The target is the putative septation protein SpoVG from Eubacteriales: MKVTAKIVAHLSNEGRLKAIATVCLNNEFLITGVRVVECEKGPCVFMPSRKTKSKEYRDICFPITPELHGQIKAAVLGVYHSQGEETVPAE

The starting binder is an antibody Fv: VH: QVQLVQSGAEVKKPGASVKVSCKAFGYSFTRYFMHWVRQAPGQGLEWVGWIKPSYGLTNYAQKFQGRVTMTRDTSISTAYMELSRLRSDDTAVYYCARLDENFTGFDIWGQGTMVTVSS VL: DIQMTQSPSSVSASVGDRVTIACRASESIGSYLNWYQQRPGKAPQLLIYAASSLESGVPSRFSGSGSGTDFTLTINSLQPEDFATYYCQQIKTYPFTFGGGTKLEIK

Modelled complex:
């Protein structure tokens, strides 16, 4: 599985949400609304989610193996850390 | 605080079924995978499978396919594992365990449920 | 299925000793290797994830190393609470599989 990512927004306010990203699988399937969030063990990558009628948040799509999860996390955080060094404000 | 609390010990005859519950406290039950792991007396750990509570999606080890059913009730934040056609070698402690938000390991475990299968 | 082989199956040691436990995978698992501690009558607890990263709250006397197929858990300066059974686990591929365990006993 080939996994690539882009940061589409950096969020430099005081919240735990730090960035919005896209993830592309095999150069063929684009996932939008991926979030970089500050967690206890460092930055986490969360899949896009929506609020259900029961007021829960539910991921729209998600990896079911740790290996694919790791590929997505590495791709997103790789671009996040390189772009964060350029200090471009998020919009 | 975050914890998993399991149902009490069970004694069953061969051929019966058992259903073990695992209630989650202190976190968003539907956002994490719930795994089940068993441990026969004096033995090591064996992975049974997982459920993703938000969709009820499951994945079972091939060894248990056709005998295990994992379900959940999101209104009470509870996962269930049912094992049918019990045999004496199903005697074990059954644990539920949460896969953490980084998909790195089982960071929270239930206290375990002893299931004894004897004739 | 990826088979995980732990050695030794048991070890006797004294408080203050240094102990090393080995885990070998039947095929490469990269760094998708965890270590758990299980005290008698209790559930396992995560110690090490990603081969070498300490779980929060785990004392620094625990360390993990290795990648690919060969991994080690090292406990420096054993304490009384460290006498337990230790399991490695691969999480690269389903089914997730555990090593057979290493029982660490007080000498």
């Amino acid at each position: 599985m080939k996994v690539t990512a882009k940061i589409v927004a950096h969020l430099s306010n005081e919240g735990r949400l730090k960035a919005i990203a896209t993830v592309c699988l095999n150069n063929e399937f684009l996932i939008t609304g991926v979030r970089v969030v500050e967690c206890e063990k460092g930055p986490c990558v969360f899949m896009p989610s929506r609020k259900t009628k029961s007021k829960e948040y539910r991921d729209i799509c998600f990896p079911i193996t740790p290996e694919l999860h790791g590929q997505i996390k590495a791709a997103v955080l790789g671009v996040y850390h390189s772009q964060g060094e350029e200090t471009v404000p998020a919009e | 605080q975050v914890q998993l609390v399991q149902s009490g010990a069970e004694v069953k005859k061969p051929g019966a079924s058992v259903k073990v519950s695992c209630k989650a406290f202190g976190y968003s039950f539907t956002r994490y995978f719930m795994h089940w792991v068993r441990q026969a007396p004096g033995q090591g750990l064996e992975w049974v499978g997982w459920i993703k509570p938000s969709y009820g999606l499951t994945n079972y080890a091939q060894k248990f396919q056709g005998r295990v059913t994992m379900t959940r009730d999101t209104s009470i934040s509870t996962a269930y594992m049912e094992l049918s056609r019990l045999r004496s070698d199903d005697t074990a402690v059954y644990y539920c365990a949460r896969l953490d938000e980084n998909f790195t390991g089982f960071d929270i475990w239930g206290q375990g449920t002893m299931v004894t299968v004897s004739s | 299925d990826i088979q995980m082989t732990q050695s030794p199956s048991s070890v006797s040691a004294s408080v203050g000793d240094r102990v090393t436990i080995a885990c070998r995978a039947s095929e490469s698992i990269g760094s998708y290797l965890n270590w758990y501690q299980q005290r008698p009558g209790k559930a396992p607890q995560l110690l090490i994830y990603a081969a070498s990263s300490l779980e929060s709250g785990v004392p620094s006397r625990f360390s993990g190393s290795g990648s690919g197929t060969d991994f080690t858990l090292t406990i420096n300066s054993l304490q009384p609470e460290d006498f337990a059974t230790y399991y490695c686990q691969q999480i690269k591929t389903y089914p997730f599989t555990f090593g057979g365990g290493t029982k660490l006993e007080i000498k």

Heavy and light chain residues carry the prefixes H: and L:, target residues carry none, and numbering is sequential along each chain. The site runs from a strand bearing R58 and D59, through a loop with the hydrophobic F62 and I64, into a helix containing P66, E67 and H69. CDR-H1 and CDR-H2 cover the strand and loop, while CDR-H3 and the light chain gather around P66. To one side, L:E55 forms a salt bridge with K41.

All structures and binding outcomes here are computational predictions, not measurements.

## Design 1

L:S31K+L:I91V changes a serine with no lasting target contact and an isoleucine resting against P66. Computed binding is about the same, so the parent sequence stays. The lysine finds no partner and the valine only grazes P66, suggesting that this particular contact contributes little.

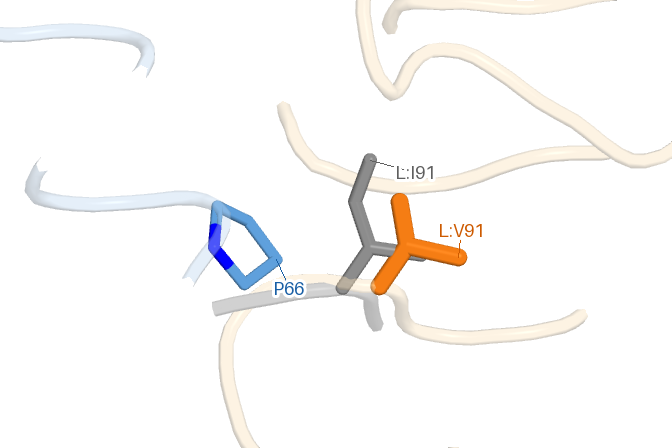
L:I91V beside P66, with the old side chain gray, the new one orange and the target blue. Only one of the repeated predictions is pictured each time, with dashes for its possible hydrogen bonds; only those that persist from model to model count as bonds in the text.

## Design 2

L:Y32R replaces a CDR-L1 ring lying against P66 and E67. The modelled interaction gets stronger, and this becomes the parent sequence. Arginine donates a hydrogen bond to the P66 backbone, while H:L57 gains contact with I64 and L:Y94 with P66. The long polar side chain may help seat the Fv at the start of the helix.

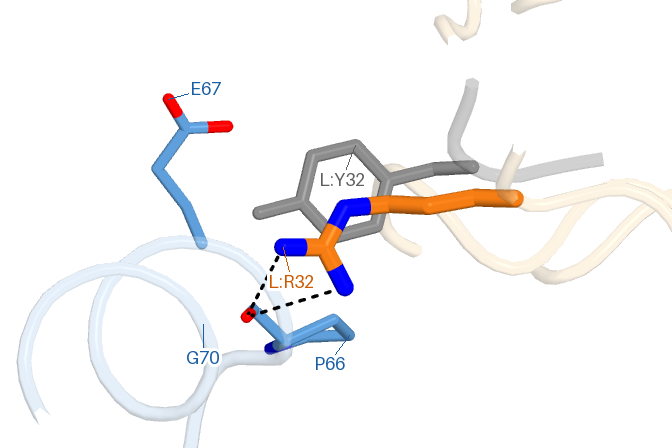
L:Y32R with P66, E67 and G70.

## Design 3

H:T104L alters a CDR-H3 threonine that has no consistent partner. Computed binding holds level, and the mutation is not kept. Leucine just brushes K41, probably burying too little surface to matter.

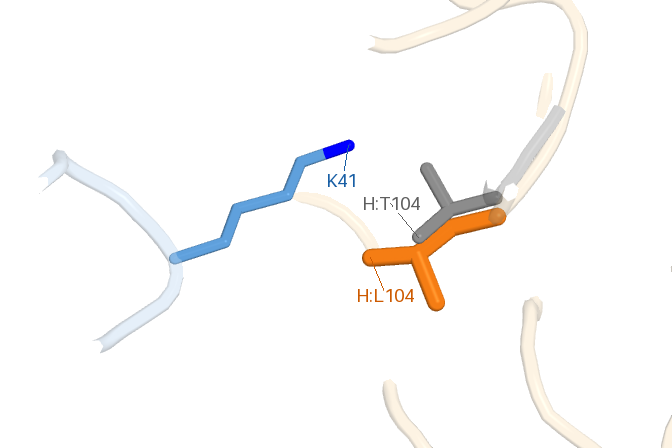
H:T104L near K41.

## Design 4

H:S54K lengthens a CDR-H2 serine that sits against R58. Computed binding goes down sharply. The Fv can no longer be placed reliably, so the cause is uncertain, but lysine may crowd this spot and repel R58.

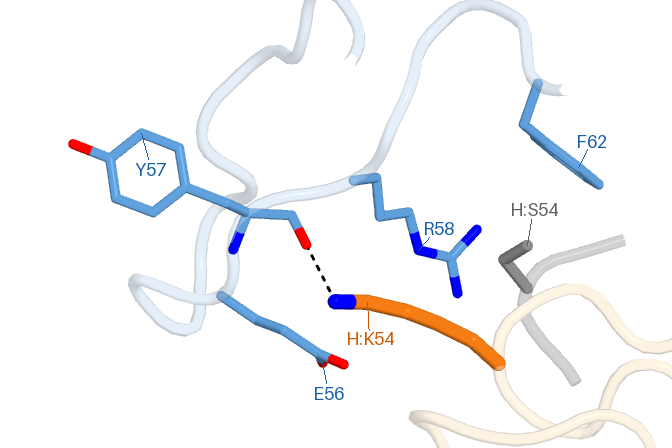
H:S54K with E56, Y57, R58 and F62.

## Design 5

H:T104H+L:Y94M changes the unengaged threonine and a CDR-L3 tyrosine that hydrogen-bonds to the I64 backbone and lies along T65 and P66. The modelled interaction gets much weaker, with no dependable arrangement of the complex. Methionine cannot replace the tyrosine's hydrogen bond, a plausible cause, though the histidine may contribute.

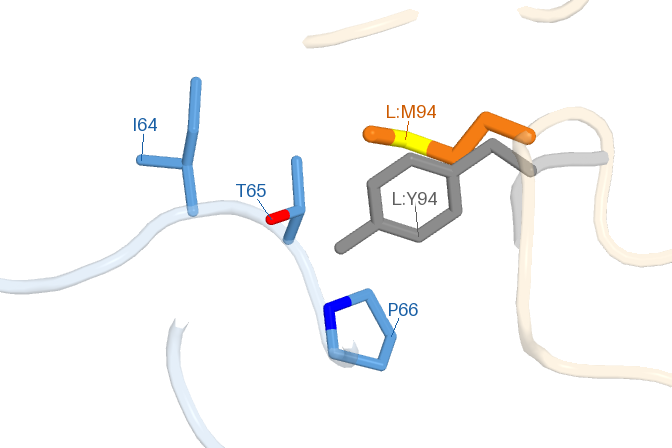
L:Y94M with I64, T65 and P66.

## Design 6

H:S54Y+L:F96Y puts tyrosines in place of the serine at R58 and a CDR-L3 phenylalanine contacting P66. Computed binding falls steeply, and no clear binding mode emerges. Both mutations add bulk at existing contacts, so crowding at either could be responsible.

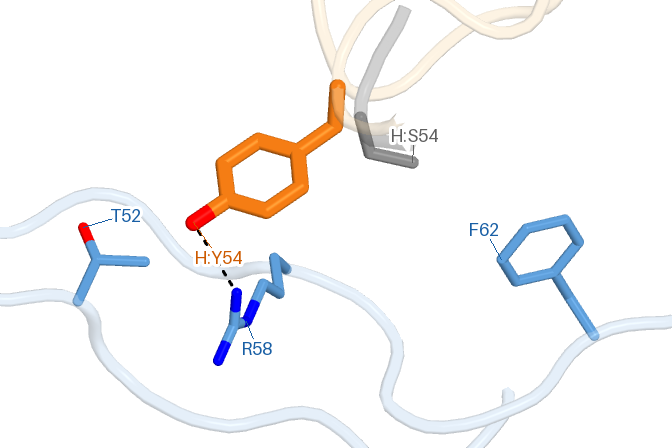
H:S54Y with T52, R58 and F62.

## Design 7

H:F33A+L:R32V removes a CDR-H1 ring covering F62 and I64, along with the arginine bonded to the P66 backbone. The result is a much weaker modelled interaction. Neither small replacement keeps hold of the target, and L:Y94 loses T65, although L:T93 picks up E67. Lost hydrophobic burial and the lost hydrogen bond may both count.

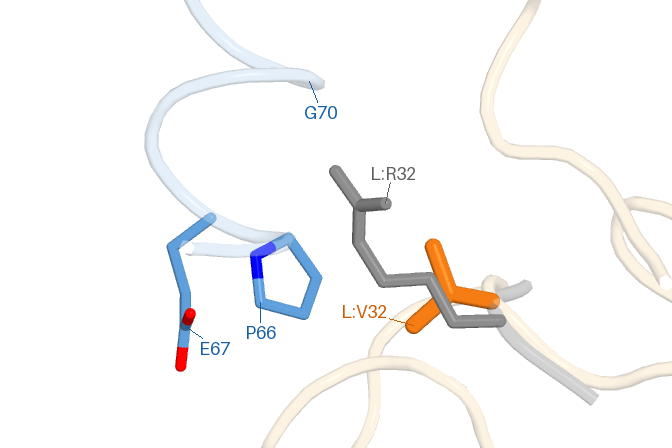
L:R32V with P66, E67 and G70.

## Design 8

H:F33I+H:N102H changes the same ring and a CDR-H3 asparagine lightly contacting C44, H69 and K73. Computed binding goes far down, leaving no trustworthy placement. Isoleucine may cover F62 and I64 less well than a flat ring, or histidine may fit poorly.

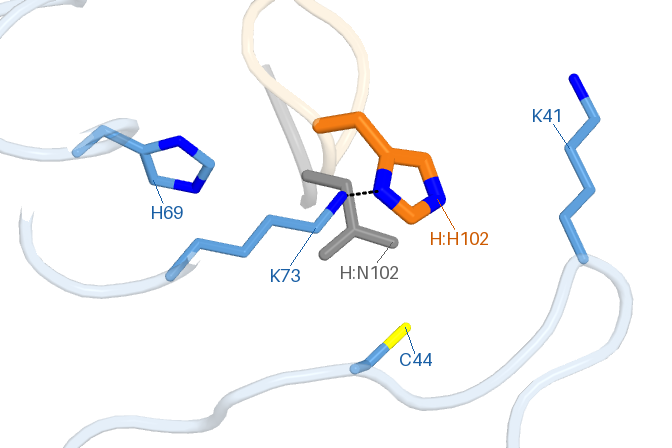
H:N102H with K41, C44, H69 and K73.

## Design 9

H:F103N+L:R32F replaces the CDR-H3 ring against T65, P66 and H69, and the arginine bonded to P66. The modelled interaction weakens. Asparagine hydrogen-bonds to H69, L:F32 lies against P66 and E67, and L:K92 forms a salt bridge with E67. These gains apparently cannot offset the losses, which include the arginine's hydrogen bond and the salt bridge between H:R31 and D59.

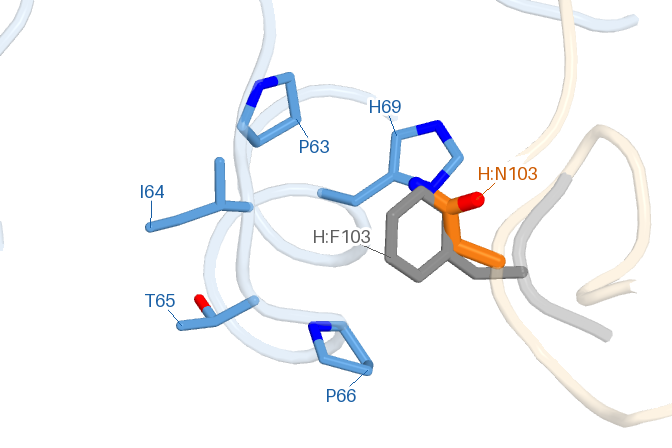
H:F103N with T65, P66 and H69.

## Design 10

H:S28T+H:L99F enlarges residues in CDR-H1 and CDR-H3, neither regularly touching the target. There is no real change in computed binding, and the parent sequence stands. The replacements also lack stable contacts, which probably explains the result.

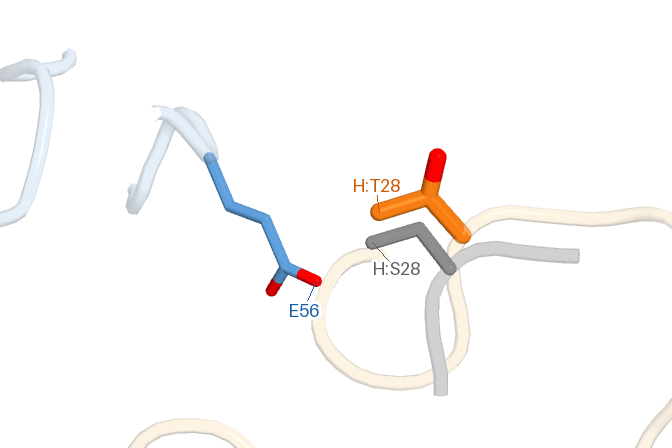
H:S28T with E56.

## Design 11

H:E101N+H:F103T changes a CDR-H3 glutamate against F46 and the ring over T65, P66 and H69. Computed binding goes down. Asparagine keeps F46, but threonine merely skims K73. CDR-H1 gains hydrogen bonds to the Y57 and M47 backbones, while H:F33 and H:L57 lose I64. Poorer coverage of the loop and helix is a likely cost.

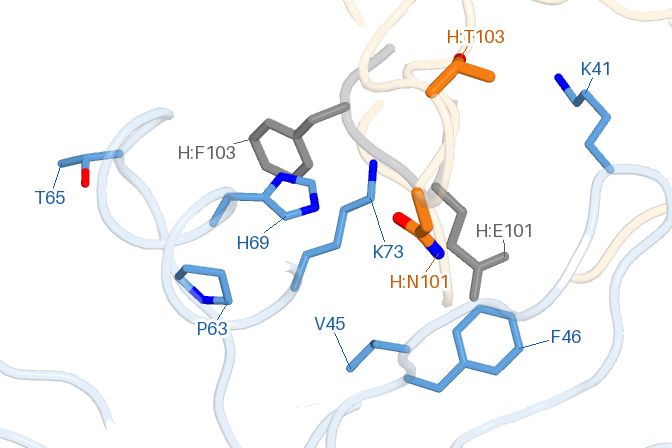
H:E101N+H:F103T with F46, T65, H69 and K73.

## Design 12

L:F96Q swaps a ring contacting P66 for a polar amide. The modelled interaction gets weaker. Glutamine hardly reaches P66 and H:L57 loses I64, although H:R31 gains F46. Proline's nonpolar ring probably prefers the phenyl face.

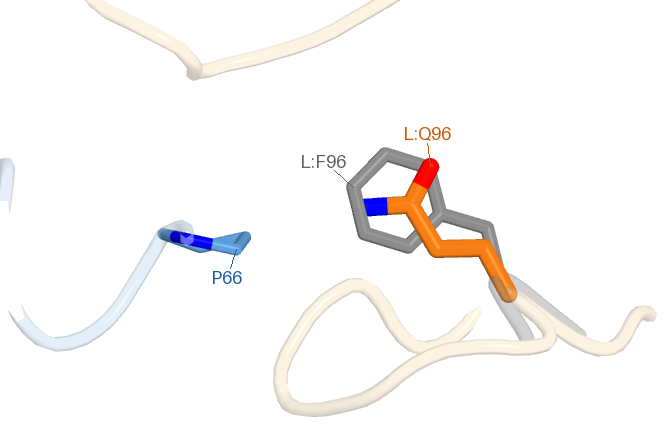
L:F96Q beside P66.

## Design 13

L:Y94L replaces only the tyrosine that bonds to the I64 backbone and flanks T65 and P66. Computed binding drops heavily, and the Fv's position becomes uncertain. This isolates the tyrosine's importance, though leucine lacks both its hydroxyl and its ring, and either could matter.

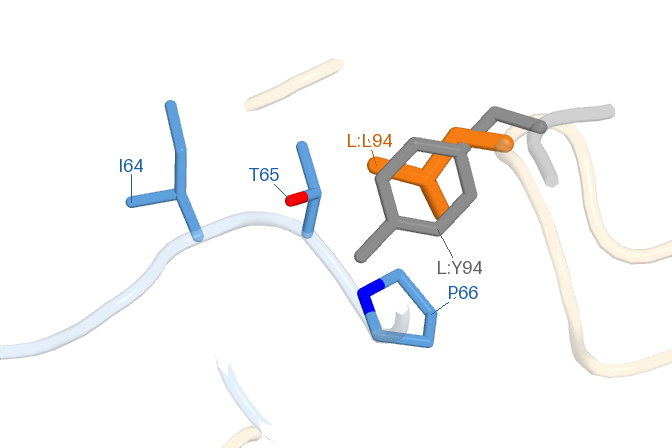
L:Y94L with I64, T65 and P66.

## Design 14

H:L99F+H:T104Q changes two CDR-H3 residues without persistent target contacts. Computed binding goes up substantially, making this the parent sequence. Both new side chains meet P66, and glutamine hydrogen-bonds to its backbone. Neighbouring contacts shift: H:E101 takes up H69, H:N102 settles against C44, H:F103 leaves H69, and H:R31 gains Y57.

Since H:L99F made no evident difference in design 10, glutamine's reach and amide may be decisive, or the pair may cooperate. H:T104Q is not tested alone.

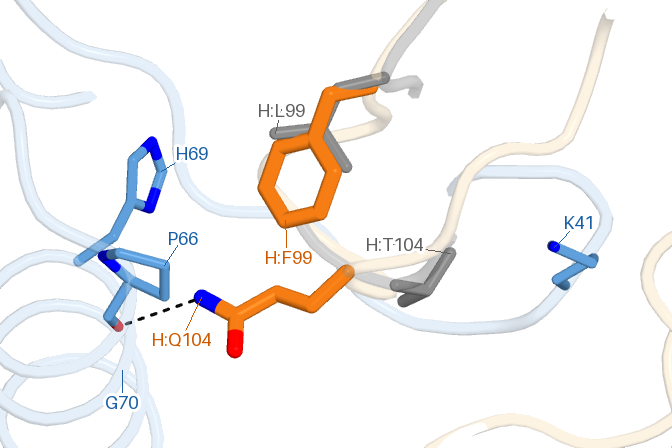
H:L99F+H:T104Q with K41, P66, H69 and G70.

## Design 15

L:R32W+L:K92N removes an arginine now lying against E67 and a lysine at its fringe. The modelled interaction becomes far weaker. Tryptophan makes only glancing contact with P66, E67 and G70, and asparagine has no stable partner. Losing positive charge beside E67 may matter, as may the indole's bulk.

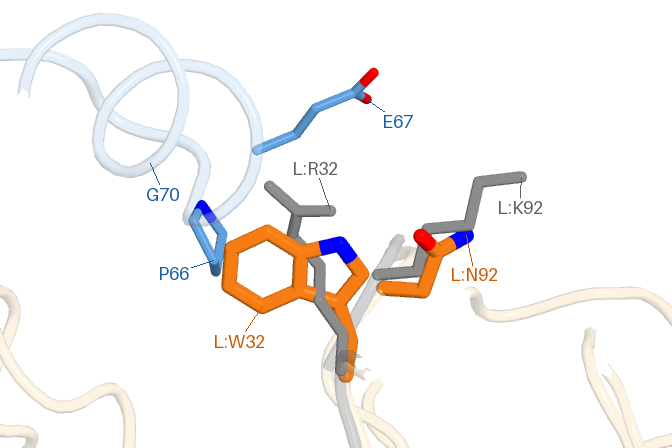
L:R32W+L:K92N with P66, E67 and G70.

## Design 16

H:T30V+H:Y55F removes the hydroxyls of a threonine hydrogen-bonded to E56 and a tyrosine that bonds to the D59 backbone and contacts F62. Computed binding is essentially unchanged, and neither mutation is retained. Valine leans on R58, phenylalanine disengages, and L:Y94 loses T65. The contacts do not fully explain this tolerance, though the valine may compensate.

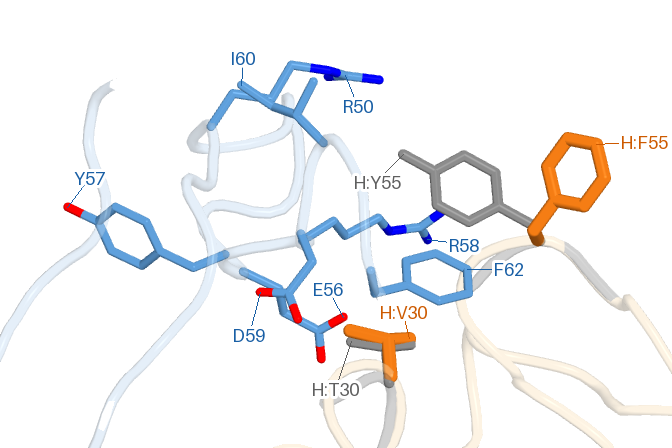
H:T30V+H:Y55F with E56, R58, D59 and F62.

## Design 17

H:F99Y+H:E101L alters the CDR-H3 residues resting on P66 and H69, respectively. Computed binding declines. Leucine keeps H69 and hydrogen-bonds to it through its own backbone, but tyrosine scarcely meets P66. The added hydroxyl may displace the ring, although losing the glutamate could also contribute.

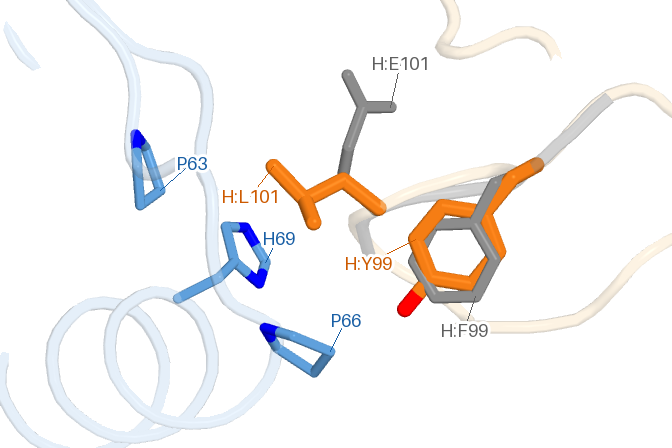
H:F99Y+H:E101L with P63, P66 and H69.

## Design 18

L:Y94E+L:F96P removes the CDR-L3 rings that together engage I64, T65 and P66. The modelled interaction is weaker. Glutamate retains only a faint contact with I64, and proline makes none that lasts. Lost aromatic packing and the missing backbone hydrogen bond are likely causes.

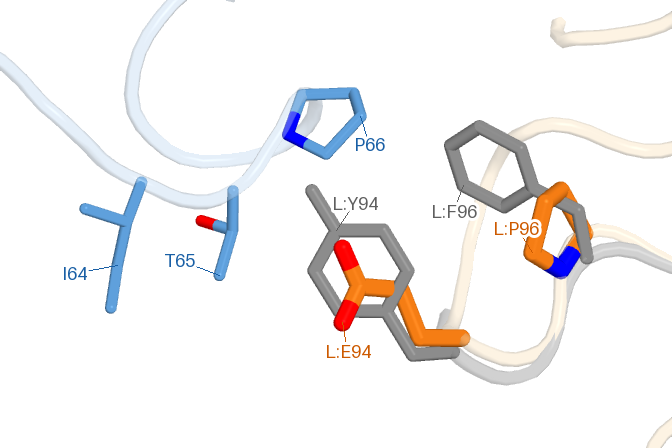
L:Y94E+L:F96P with I64, T65 and P66.

## What the target wants

The best is design 14, carrying L:Y32R+H:L99F+H:T104Q, with far stronger predicted binding than the start: VH: QVQLVQSGAEVKKPGASVKVSCKAFGYSFTRYFMHWVRQAPGQGLEWVGWIKPSYGLTNYAQKFQGRVTMTRDTSISTAYMELSRLRSDDTAVYYCARFDENFQGFDIWGQGTMVTVSS VL: DIQMTQSPSSVSASVGDRVTIACRASESIGSRLNWYQQRPGKAPQLLIYAASSLESGVPSRFSGSGSGTDFTLTINSLQPEDFATYYCQQIKTYPFTFGGGTKLEIK

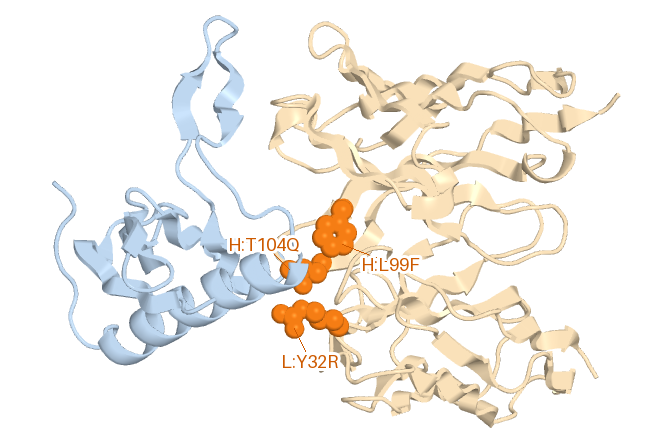
The final complex, with the target pale blue, the binder pale orange and the mutated side chains as orange spheres.

The predictions favor surrounding P66 with aromatic rings while donating hydrogen bonds to the nearby backbone. The clearest evidence is for tyrosine at L:94, phenylalanine at L:96 and arginine at L:32, each supported by a single mutation. Phenylalanine at H:99 and glutamine at H:104 are favored as a pair.

Elsewhere, the models favor a small serine at H:54 beside R58. They also support phenylalanine at H:33, over F62 and I64, and at H:103, which ends up against K41, G42 and C44, although this evidence comes from paired mutations. Salt bridges from H:R31 to D59 and L:E55 to K41 are present but not directly tested.

The predictions argue against bulk or positive charge at H:54, against removing the CDR-L3 rings and, less certainly, against stripping positive charge from around E67 or adding hydroxyls to the phenylalanines at P66.